# Fitting a minibinder to a bacterial proteasome alpha subunit

The target is the alpha subunit of a bacterial proteasome, and the starting design is a helical minibinder of 92 residues.

Target sequence: MMLDEPYRWAEAVANRREYIEDQLRGGSPVVGLGYRDGALLLTLGQGQQKIFEVYDRIGMAALGHPADIEKLRQSAVDLASVIGFNYSEQDVNLQQIVHFGLGPAVKTAFDEVFRSPFIVRVLMLELDVSEEGAVFYTVDYDGTFHKHEGRGVLGDIPEADGLMRSRLPDNTGRLSLRNALKAALEAWAVGRFVGTLDEIPRETSELERVADEADLQAILKDALESATVEAVVLDRSDTDKRRFRVLGNRDIQPVTRPYR

Starting design: RLDYMEYWIENGGDMSTDEYYRKRRELLRELRDESHEKIAENGGGNAEKLREIYFAIAKAVLEFSWLAFSGASKEDLEAVYNKILSLLEEAQ

This is the structural model for those sequences.
């Protein structure tokens, strides 16, 4: 098909969005939030790793096609390494990684309509080692990115993101790890609920009302029977240069047990 | 300090990617510190040549990772590994 007319360009782009969104539907949500001792990234899944260390203070989580996630993960890690080598480890930040790396790469792939797009949504985390908590960036499948303070989420569709964020407390910085995990699981369940809807209400207020009626406890119970929690923290006060820590059953079982 | 690359070549990637990237980050940190020391001990054209050599080493370290995760042959991995060794020798 030749894209030499504005109408045909608009239709081609719309079809591409529809294709990618169809492939993303049902993907497991991702939740991130700052808490008392650092920042947390959480998802539930069935064995594929979706949360990665990018650099000392920087993490990445994603949903979408595993091969595309891995390509973007490697790109982010390599760009962070180049910045750290050429300047300093302290100069590695999300503004550079997203603005120079992930945003342009995803947008370029999206704009090239005869090429396979990246079927992904990405959540980046930068830990503020001062007392200010955490910064998040979302990067959507068309290369659009947004900065969020303290809380960042990914649903399988962007319409879920607002509901997931509203389920998290406005101020998460004083939460214990246990309460942060509990809040993250609840936000995850909201995103999972939206992912099960056959039709997404067009009005946000209507979607909010439907989501308010969701049985989140049942959703988490069902999910935990067939999936496992993948949860990672970046520790703020870790001085041995190993902030990225994968949480094990000791931290996770107390929070998930009520839903089993 | 290049042991993780030797391990990868010999064992076909029997190492988690998290462990791999941690070891690569340690190597790059050591190389950066080494380059700063050598550049400070030299001036003019030698300092600039050293910067170029260490940049080339860092790029080759990244190239090794790309090949490793793309399933490249042992022979291709060894070629990049030997390039890194050659550049390290040139930097002395």

The binder's helix 2 lies along a target helix, reaching target Arg73, Val77, Asp78, Ser81 and Phe85, plus Glu53 and Tyr55 on a nearby strand. Binder helix 3 adds packing against target Gln74 and Phe85.

All structures and binding effects here are computed predictions, not measurements. Each variant is built on the working design, the best so far, and compared with it. Replacements are always in the binder, and target residues are marked as such.

## The arginines of helix 2 and their neighbors

What does Arg24→Ile/Arg32→Trp do? Arg24 forms a salt bridge with target Asp78 and a hydrogen bond with Ser81. Arg32 packs against target Phe85 and hydrogen-bonds to the backbone of Gly84, Phe85 and Tyr87.

Prediction: The variant is a far poorer predicted binder, with no reliable placement on the target. Neither hydrophobic side chain can reproduce arginine's spread of hydrogen bond donors, a likely cause.

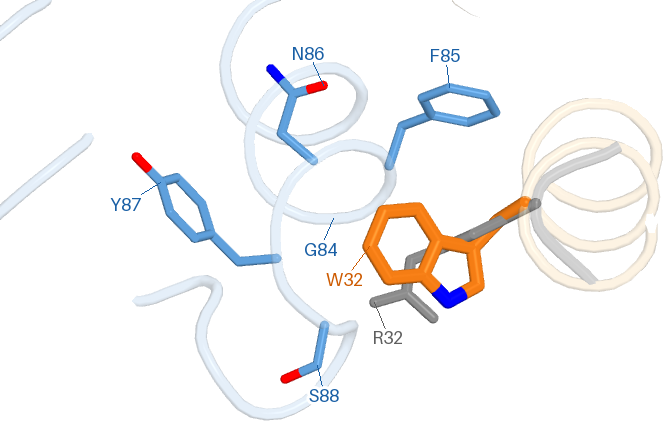
Arg32→Trp overlaid on the earlier pose near target Gly84, Phe85 and Tyr87, with old side chains gray, new ones orange and target residues blue. Each close-up shows one of several predicted models, with close polar atoms joined by dashes; the text counts only contacts that most of the models share.

How does Arg24→Glu/Arg25→Lys/Leu62→Val fare? Besides Arg24's link to target Asp78, this alters Arg25, which pairs with target Glu53 and rests on Tyr55, and Leu62, which grazes target Asp78, Ser81 and Val82.

Prediction: Computed affinity is much lower, and the pose is uncertain. Glutamate would face an aspartate, so repulsion may contribute.

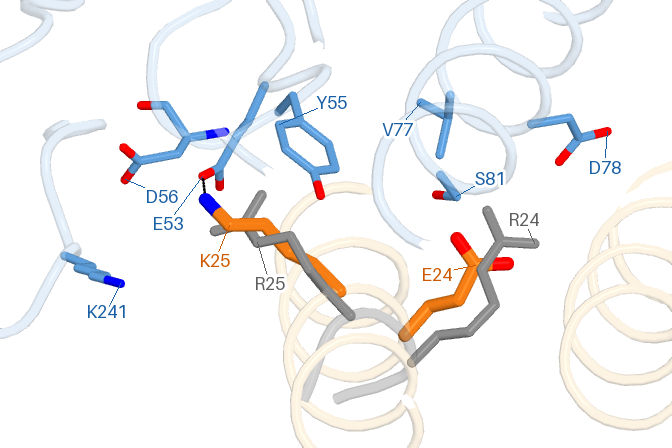
Arg24→Glu and Arg25→Lys with target Glu53, Tyr55, Asp78 and Ser81.

What about Arg25→Tyr/Leu31→Gln/Leu62→Ile? Arg25 contacts the target strand, while Leu31 brushes target Phe85 and Leu62 brushes Asp78.

Prediction: It underperforms badly in silico. Tyr25 keeps the packing on target Tyr55 and hydrogen-bonds to Glu89, and Ile62 packs against target Asp78. However, Arg32 loses its bonds to the target backbone at Phe85 and Tyr87, and Arg24 its bond to target Ser81, suggesting a less snug fit.

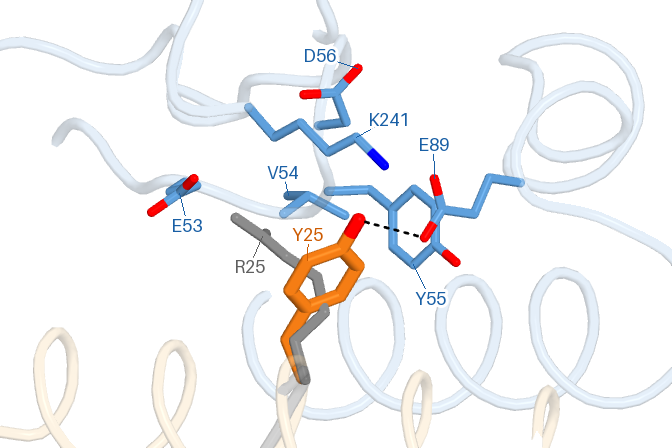
Arg25→Tyr among target Glu53, Tyr55, Asp56 and Glu89.

## Along the target helix

Can smaller side chains serve, as in Tyr21→Leu/Leu62→Val? Tyr21 lies against target Arg73 and Val77, and Leu62 sits at the fringe of target Asp78.

Prediction: Predicted affinity drops sharply. Leu21 retains tyrosine's partners, and helix 3 even gains packing, though Thr17 loses its hydrogen bond to target Arg73. These contacts do not readily explain so large a loss.

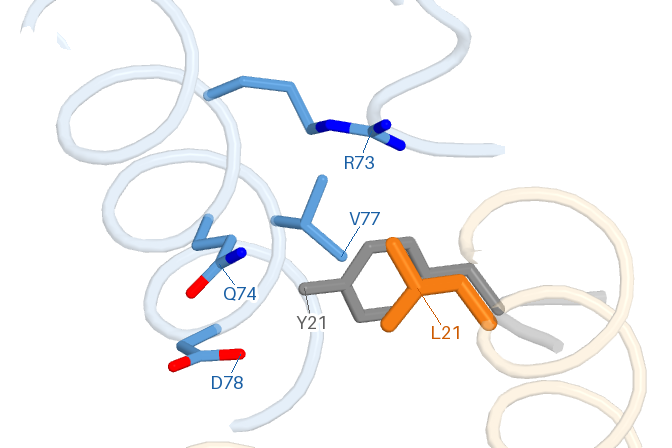
Tyr21→Leu beside target Arg73, Gln74 and Val77.

What follows from the conservative pair Arg24→Lys/Leu28→Ile? Arg24 links target Asp78 and Ser81, and Leu28 rests on target Phe85.

Prediction: This is a poorer predicted binder. Lys24 keeps the salt bridge without the serine bond, and Ile28 packs against target Ser81 and Phe85, while Phe69 leaves target Gln74. Charge alone may not substitute for arginine's shape, although Ile28 could also be responsible.

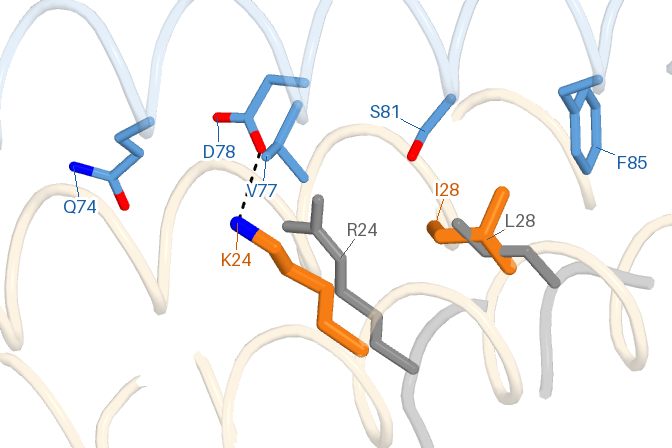
Arg24→Lys and Leu28→Ile with target Asp78, Ser81 and Phe85.

Where does Thr17→Ile/Arg24→Tyr lead? Thr17 hydrogen-bonds to target Arg73, and Arg24 pairs with target Asp78.

Prediction: The variant falls far behind in silico and finds no dependable pose. Tyrosine cannot balance the aspartate's charge, a plausible reason.

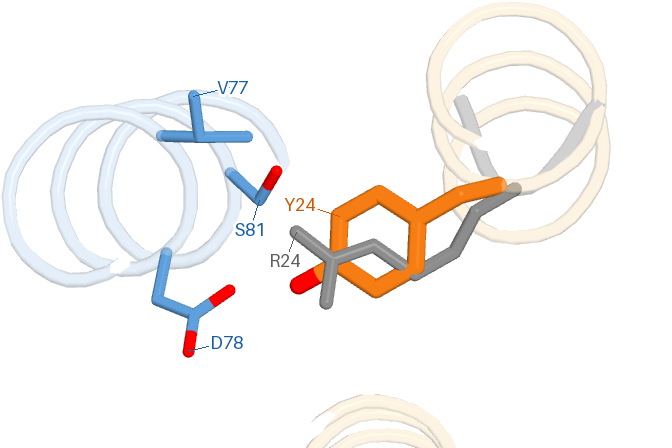
Arg24→Tyr overlaid on the earlier pose near target Val77, Asp78 and Ser81.

## Polar contacts across the site

What happens with Asp18→Trp/Arg29→Met? Asp18 hydrogen-bonds to target Gln49 and pairs with Arg73, while Arg29 forms a salt bridge with target Glu89.

Prediction: Modelled affinity is far lower. Trp18 packs against target Glu53 and Phe244, and Met29 against target Gly84 and Glu89. This packing apparently fails to repay the lost charge pairing, and Thr17 and Phe69 lose contacts too.

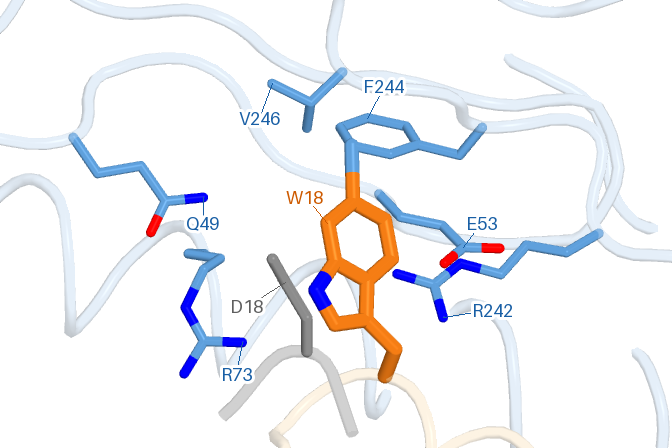
Asp18→Trp among target Gln49, Glu53, Arg73 and Phe244.

How does the design respond to Arg24→His/Tyr54→Arg? Arg24 reaches target Asp78 and Ser81, whereas Tyr54 only skims target Phe85.

Prediction: It becomes a much poorer predicted binder, without a trustworthy pose. Histidine is shorter than arginine and mostly neutral, so it probably cannot sustain the salt bridge.

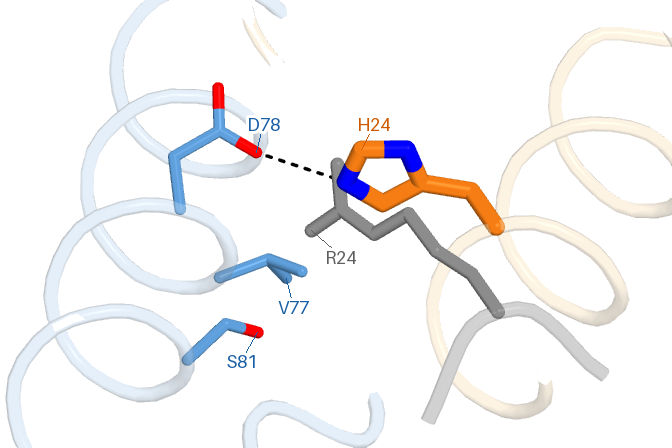
Arg24→His near target Val77, Asp78 and Ser81.

And Arg32→Met/Tyr54→Met/Leu62→Tyr? Arg32 bonds to the target backbone around Phe85, while Tyr54 and Leu62 touch the target helix only lightly.

Prediction: Expected affinity falls steeply, and no convincing complex emerges. Methionine's side chain cannot donate those hydrogen bonds, though crowding by Tyr62 is another possibility.

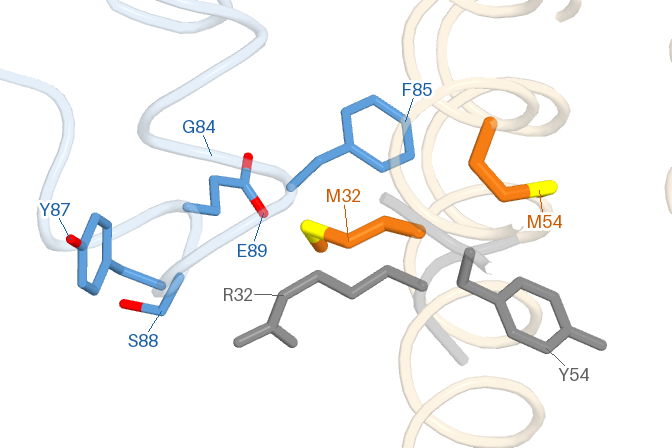
Arg32→Met and Tyr54→Met near target Gly84, Phe85 and Tyr87.

What do the rings of Asp18→Phe/Tyr21→His/Arg24→Phe bring? Asp18 and Tyr21 both contact target Arg73, and Arg24 pairs with target Asp78.

Prediction: The variant underperforms by a wide margin in silico. The binder shifts, with Phe18 on target Gln49, His21 hydrogen-bonded to target Glu70 and Arg73, and Phe24 on target Val77. Losing the salt bridges at 18 and 24 may let it slide, and Leu28 comes away from target Phe85.

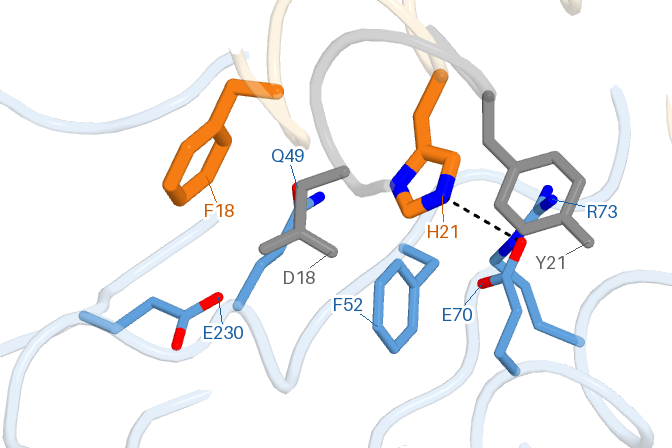
Asp18→Phe and Tyr21→His near target Gln49, Phe52, Glu70 and Arg73, with the old binder overlaid on the new pose.

## The target strand and nearby loops

What is the effect of Thr17→Ile/Arg25→His? Thr17 hydrogen-bonds to target Arg73, and Arg25 engages target Glu53 and Tyr55.

Prediction: Predicted affinity is higher, and this becomes the working design. Ile17 packs against target Arg73, presumably using its hydrocarbon stem. His25 stays on target Tyr55 and trades the Glu53 salt bridge for a hydrogen bond to Asp56, while Tyr21 adds packing on target Gln74. Either replacement could account for the gain.

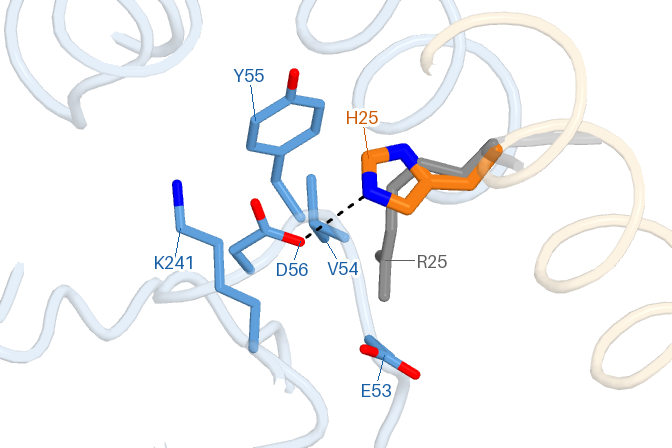
Arg25→His beside target Glu53, Tyr55 and Asp56.

Does Arg1→Met/Arg29→Lys matter? Arg1 has no lasting target contact, and Arg29 now pairs with target Asp56 and Glu89.

Prediction: The variant performs about equally in silico and is not kept. Met1 also stays clear of the target, and Lys29 retains the bridge to target Glu89, which may be enough here.

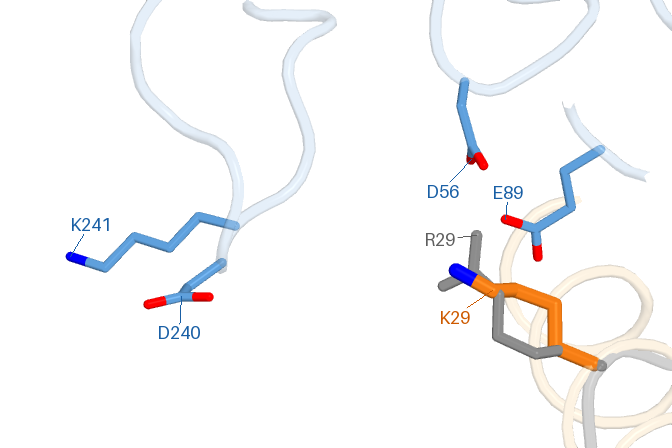
Arg29→Lys with target Asp56 and Glu89.

## The packing faces of helices 2 and 3

What comes of Tyr21→Ala/Leu28→Glu? Tyr21 covers target Arg73, Gln74 and Val77, and Leu28 meets target Phe85.

Prediction: This is a far poorer predicted binder whose position is unresolved. Removing a ring and putting a charge beside the target's phenylalanine probably weakens both packing patches.

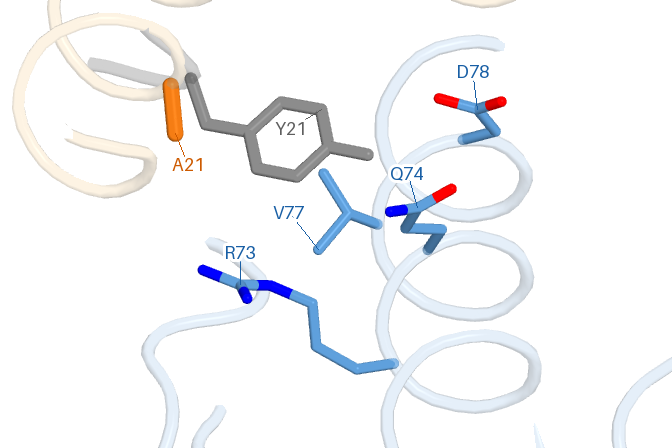
Tyr21→Ala overlaid on the earlier pose near target Arg73, Gln74 and Val77.

How about Tyr21→Glu/Arg32→Ser/Phe55→Asn? Tyr21 packs along the target helix, Arg32 bonds to the backbone at its end, and Phe55 grazes target Phe85 and Asn86.

Prediction: Computed affinity is much lower. Glu21 pairs with target Arg73, but Asp18 loses that bridge, so the acids may compete. Ser32 still touches target Phe85 yet seems too short for the backbone bonds, and Asn55 remains peripheral.

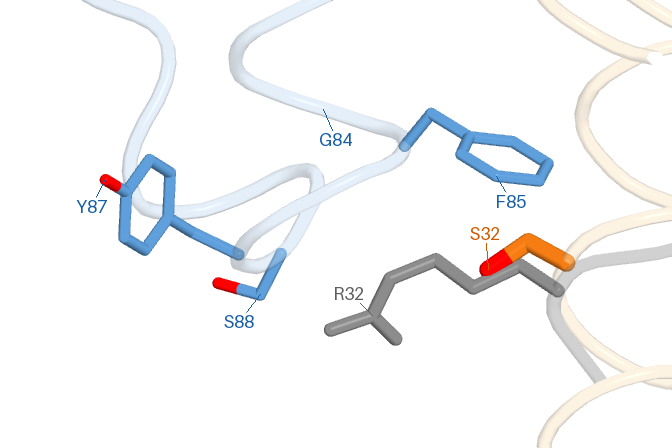
Arg32→Ser beside target Gly84, Phe85 and Tyr87.

What changes with Arg22→Lys/Glu26→Tyr/Phe55→Lys? Arg22 sits near the like charge of target Arg242, Glu26 pairs with that same arginine, and Phe55 skims target Phe85 and Asn86.

Prediction: Predicted affinity is essentially unchanged, so the working design stays. Lys22 makes no persistent contact, and Tyr26 and Lys55 only brush the target. Relieved repulsion may offset the lost salt bridge, or both may matter little.

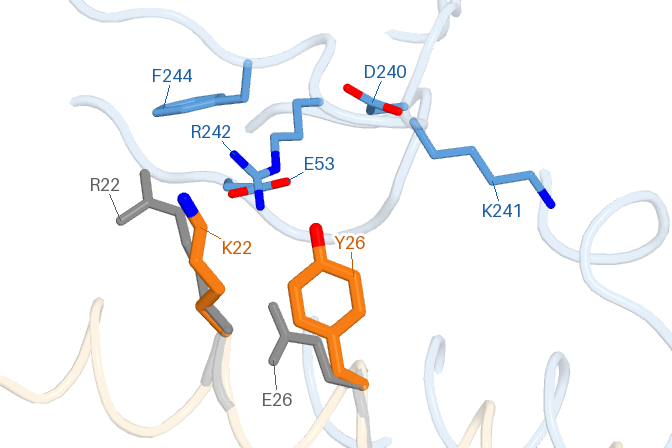
Arg22→Lys and Glu26→Tyr near target Asp240, Lys241 and Arg242.

How does Leu28→Phe/Phe55→Gln/Ala58→Phe compare? Leu28 and Ala58 pack against target Phe85, which Phe55 merely brushes.

Prediction: It outperforms the working design in silico and takes its place. Phe58 spans target Ser81, Val82 and Phe85, Phe28 packs against target Ser81, and Gln55 hydrogen-bonds to target Asn86. Leu31 also settles on target Phe85. Fuller coverage of this patch likely outweighs Arg24's lost bond to target Ser81, though no replacement can be singled out.

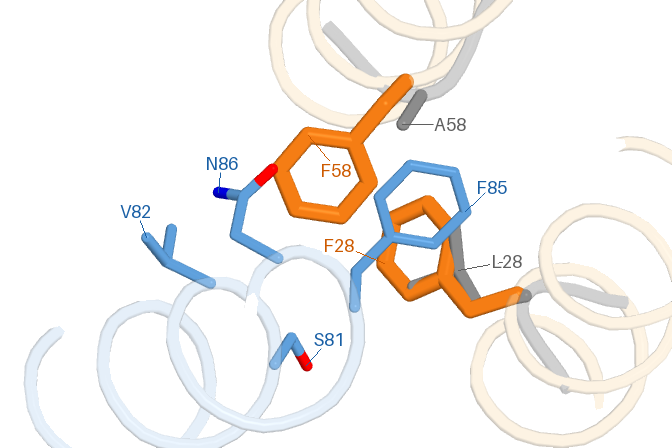
Leu28→Phe and Ala58→Phe with target Ser81, Val82, Phe85 and Asn86.

What does Tyr21→Trp/Arg24→Glu/Leu62→Ile give? Tyr21 lies on target Arg73, Gln74 and Val77, Arg24 pairs with target Asp78, and Leu62 grazes target Asp78 and Val82.

Prediction: Modelled affinity is far lower, with no credible pose. Glu24 would again confront the target's aspartate, and the larger ring may fit poorly.

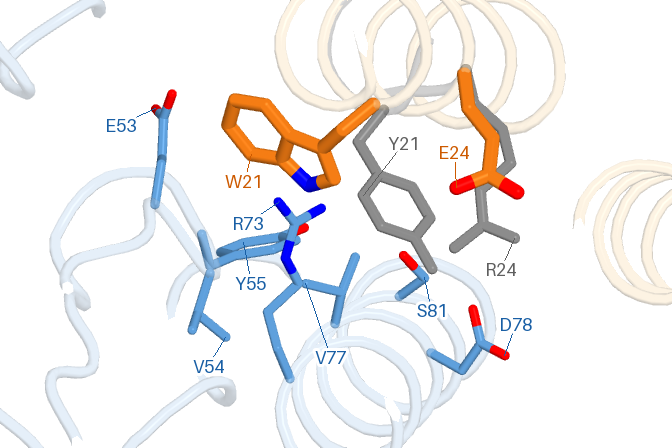
Tyr21→Trp and Arg24→Glu overlaid on the earlier pose near target Arg73, Val77 and Asp78.

## What this target wants

The best design carries Thr17→Ile/Arg25→His/Leu28→Phe/Phe55→Gln/Ala58→Phe. It is a far better predicted binder than the start, with a confidently modelled interface.

Final design: RLDYMEYWIENGGDMSIDEYYRKRHELFRELRDESHEKIAENGGGNAEKLREIYQAIFKAVLEFSWLAFSGASKEDLEAVYNKILSLLEEAQ

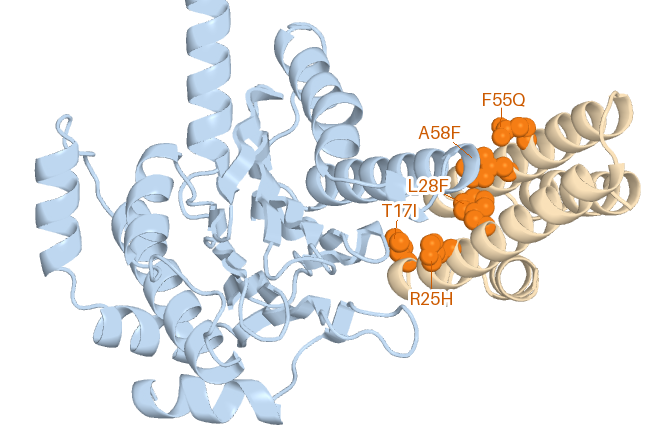
The final complex, with the target pale blue, the binder pale orange and side chains that differ from the start as orange spheres.

Every variant combines replacements, so lessons about single positions are inferences. The predictions favor keeping Asp18 opposite target Arg73, Tyr21 over target Val77, Arg24 paired with target Asp78, and Arg32 bonded to the target backbone around Phe85. Every variant altering one of these underperforms in silico, as does every one altering the lightly engaged Leu62.

Around that core, they favor hydrophobic Ile17 against target Arg73, His25 at target Tyr55 and Asp56, aromatic rings at 28 and 58 over the target's Ser81 to Phe85 patch, and polar Gln55 facing target Asn86. Arginine or lysine at 29 suits target Glu89, and positions 1, 22 and 26 appear tolerant. The predictions argue against an acid facing target Asp78, shrinking Tyr21, or trading the polar anchors at 18, 24 and 32 for hydrophobic bulk.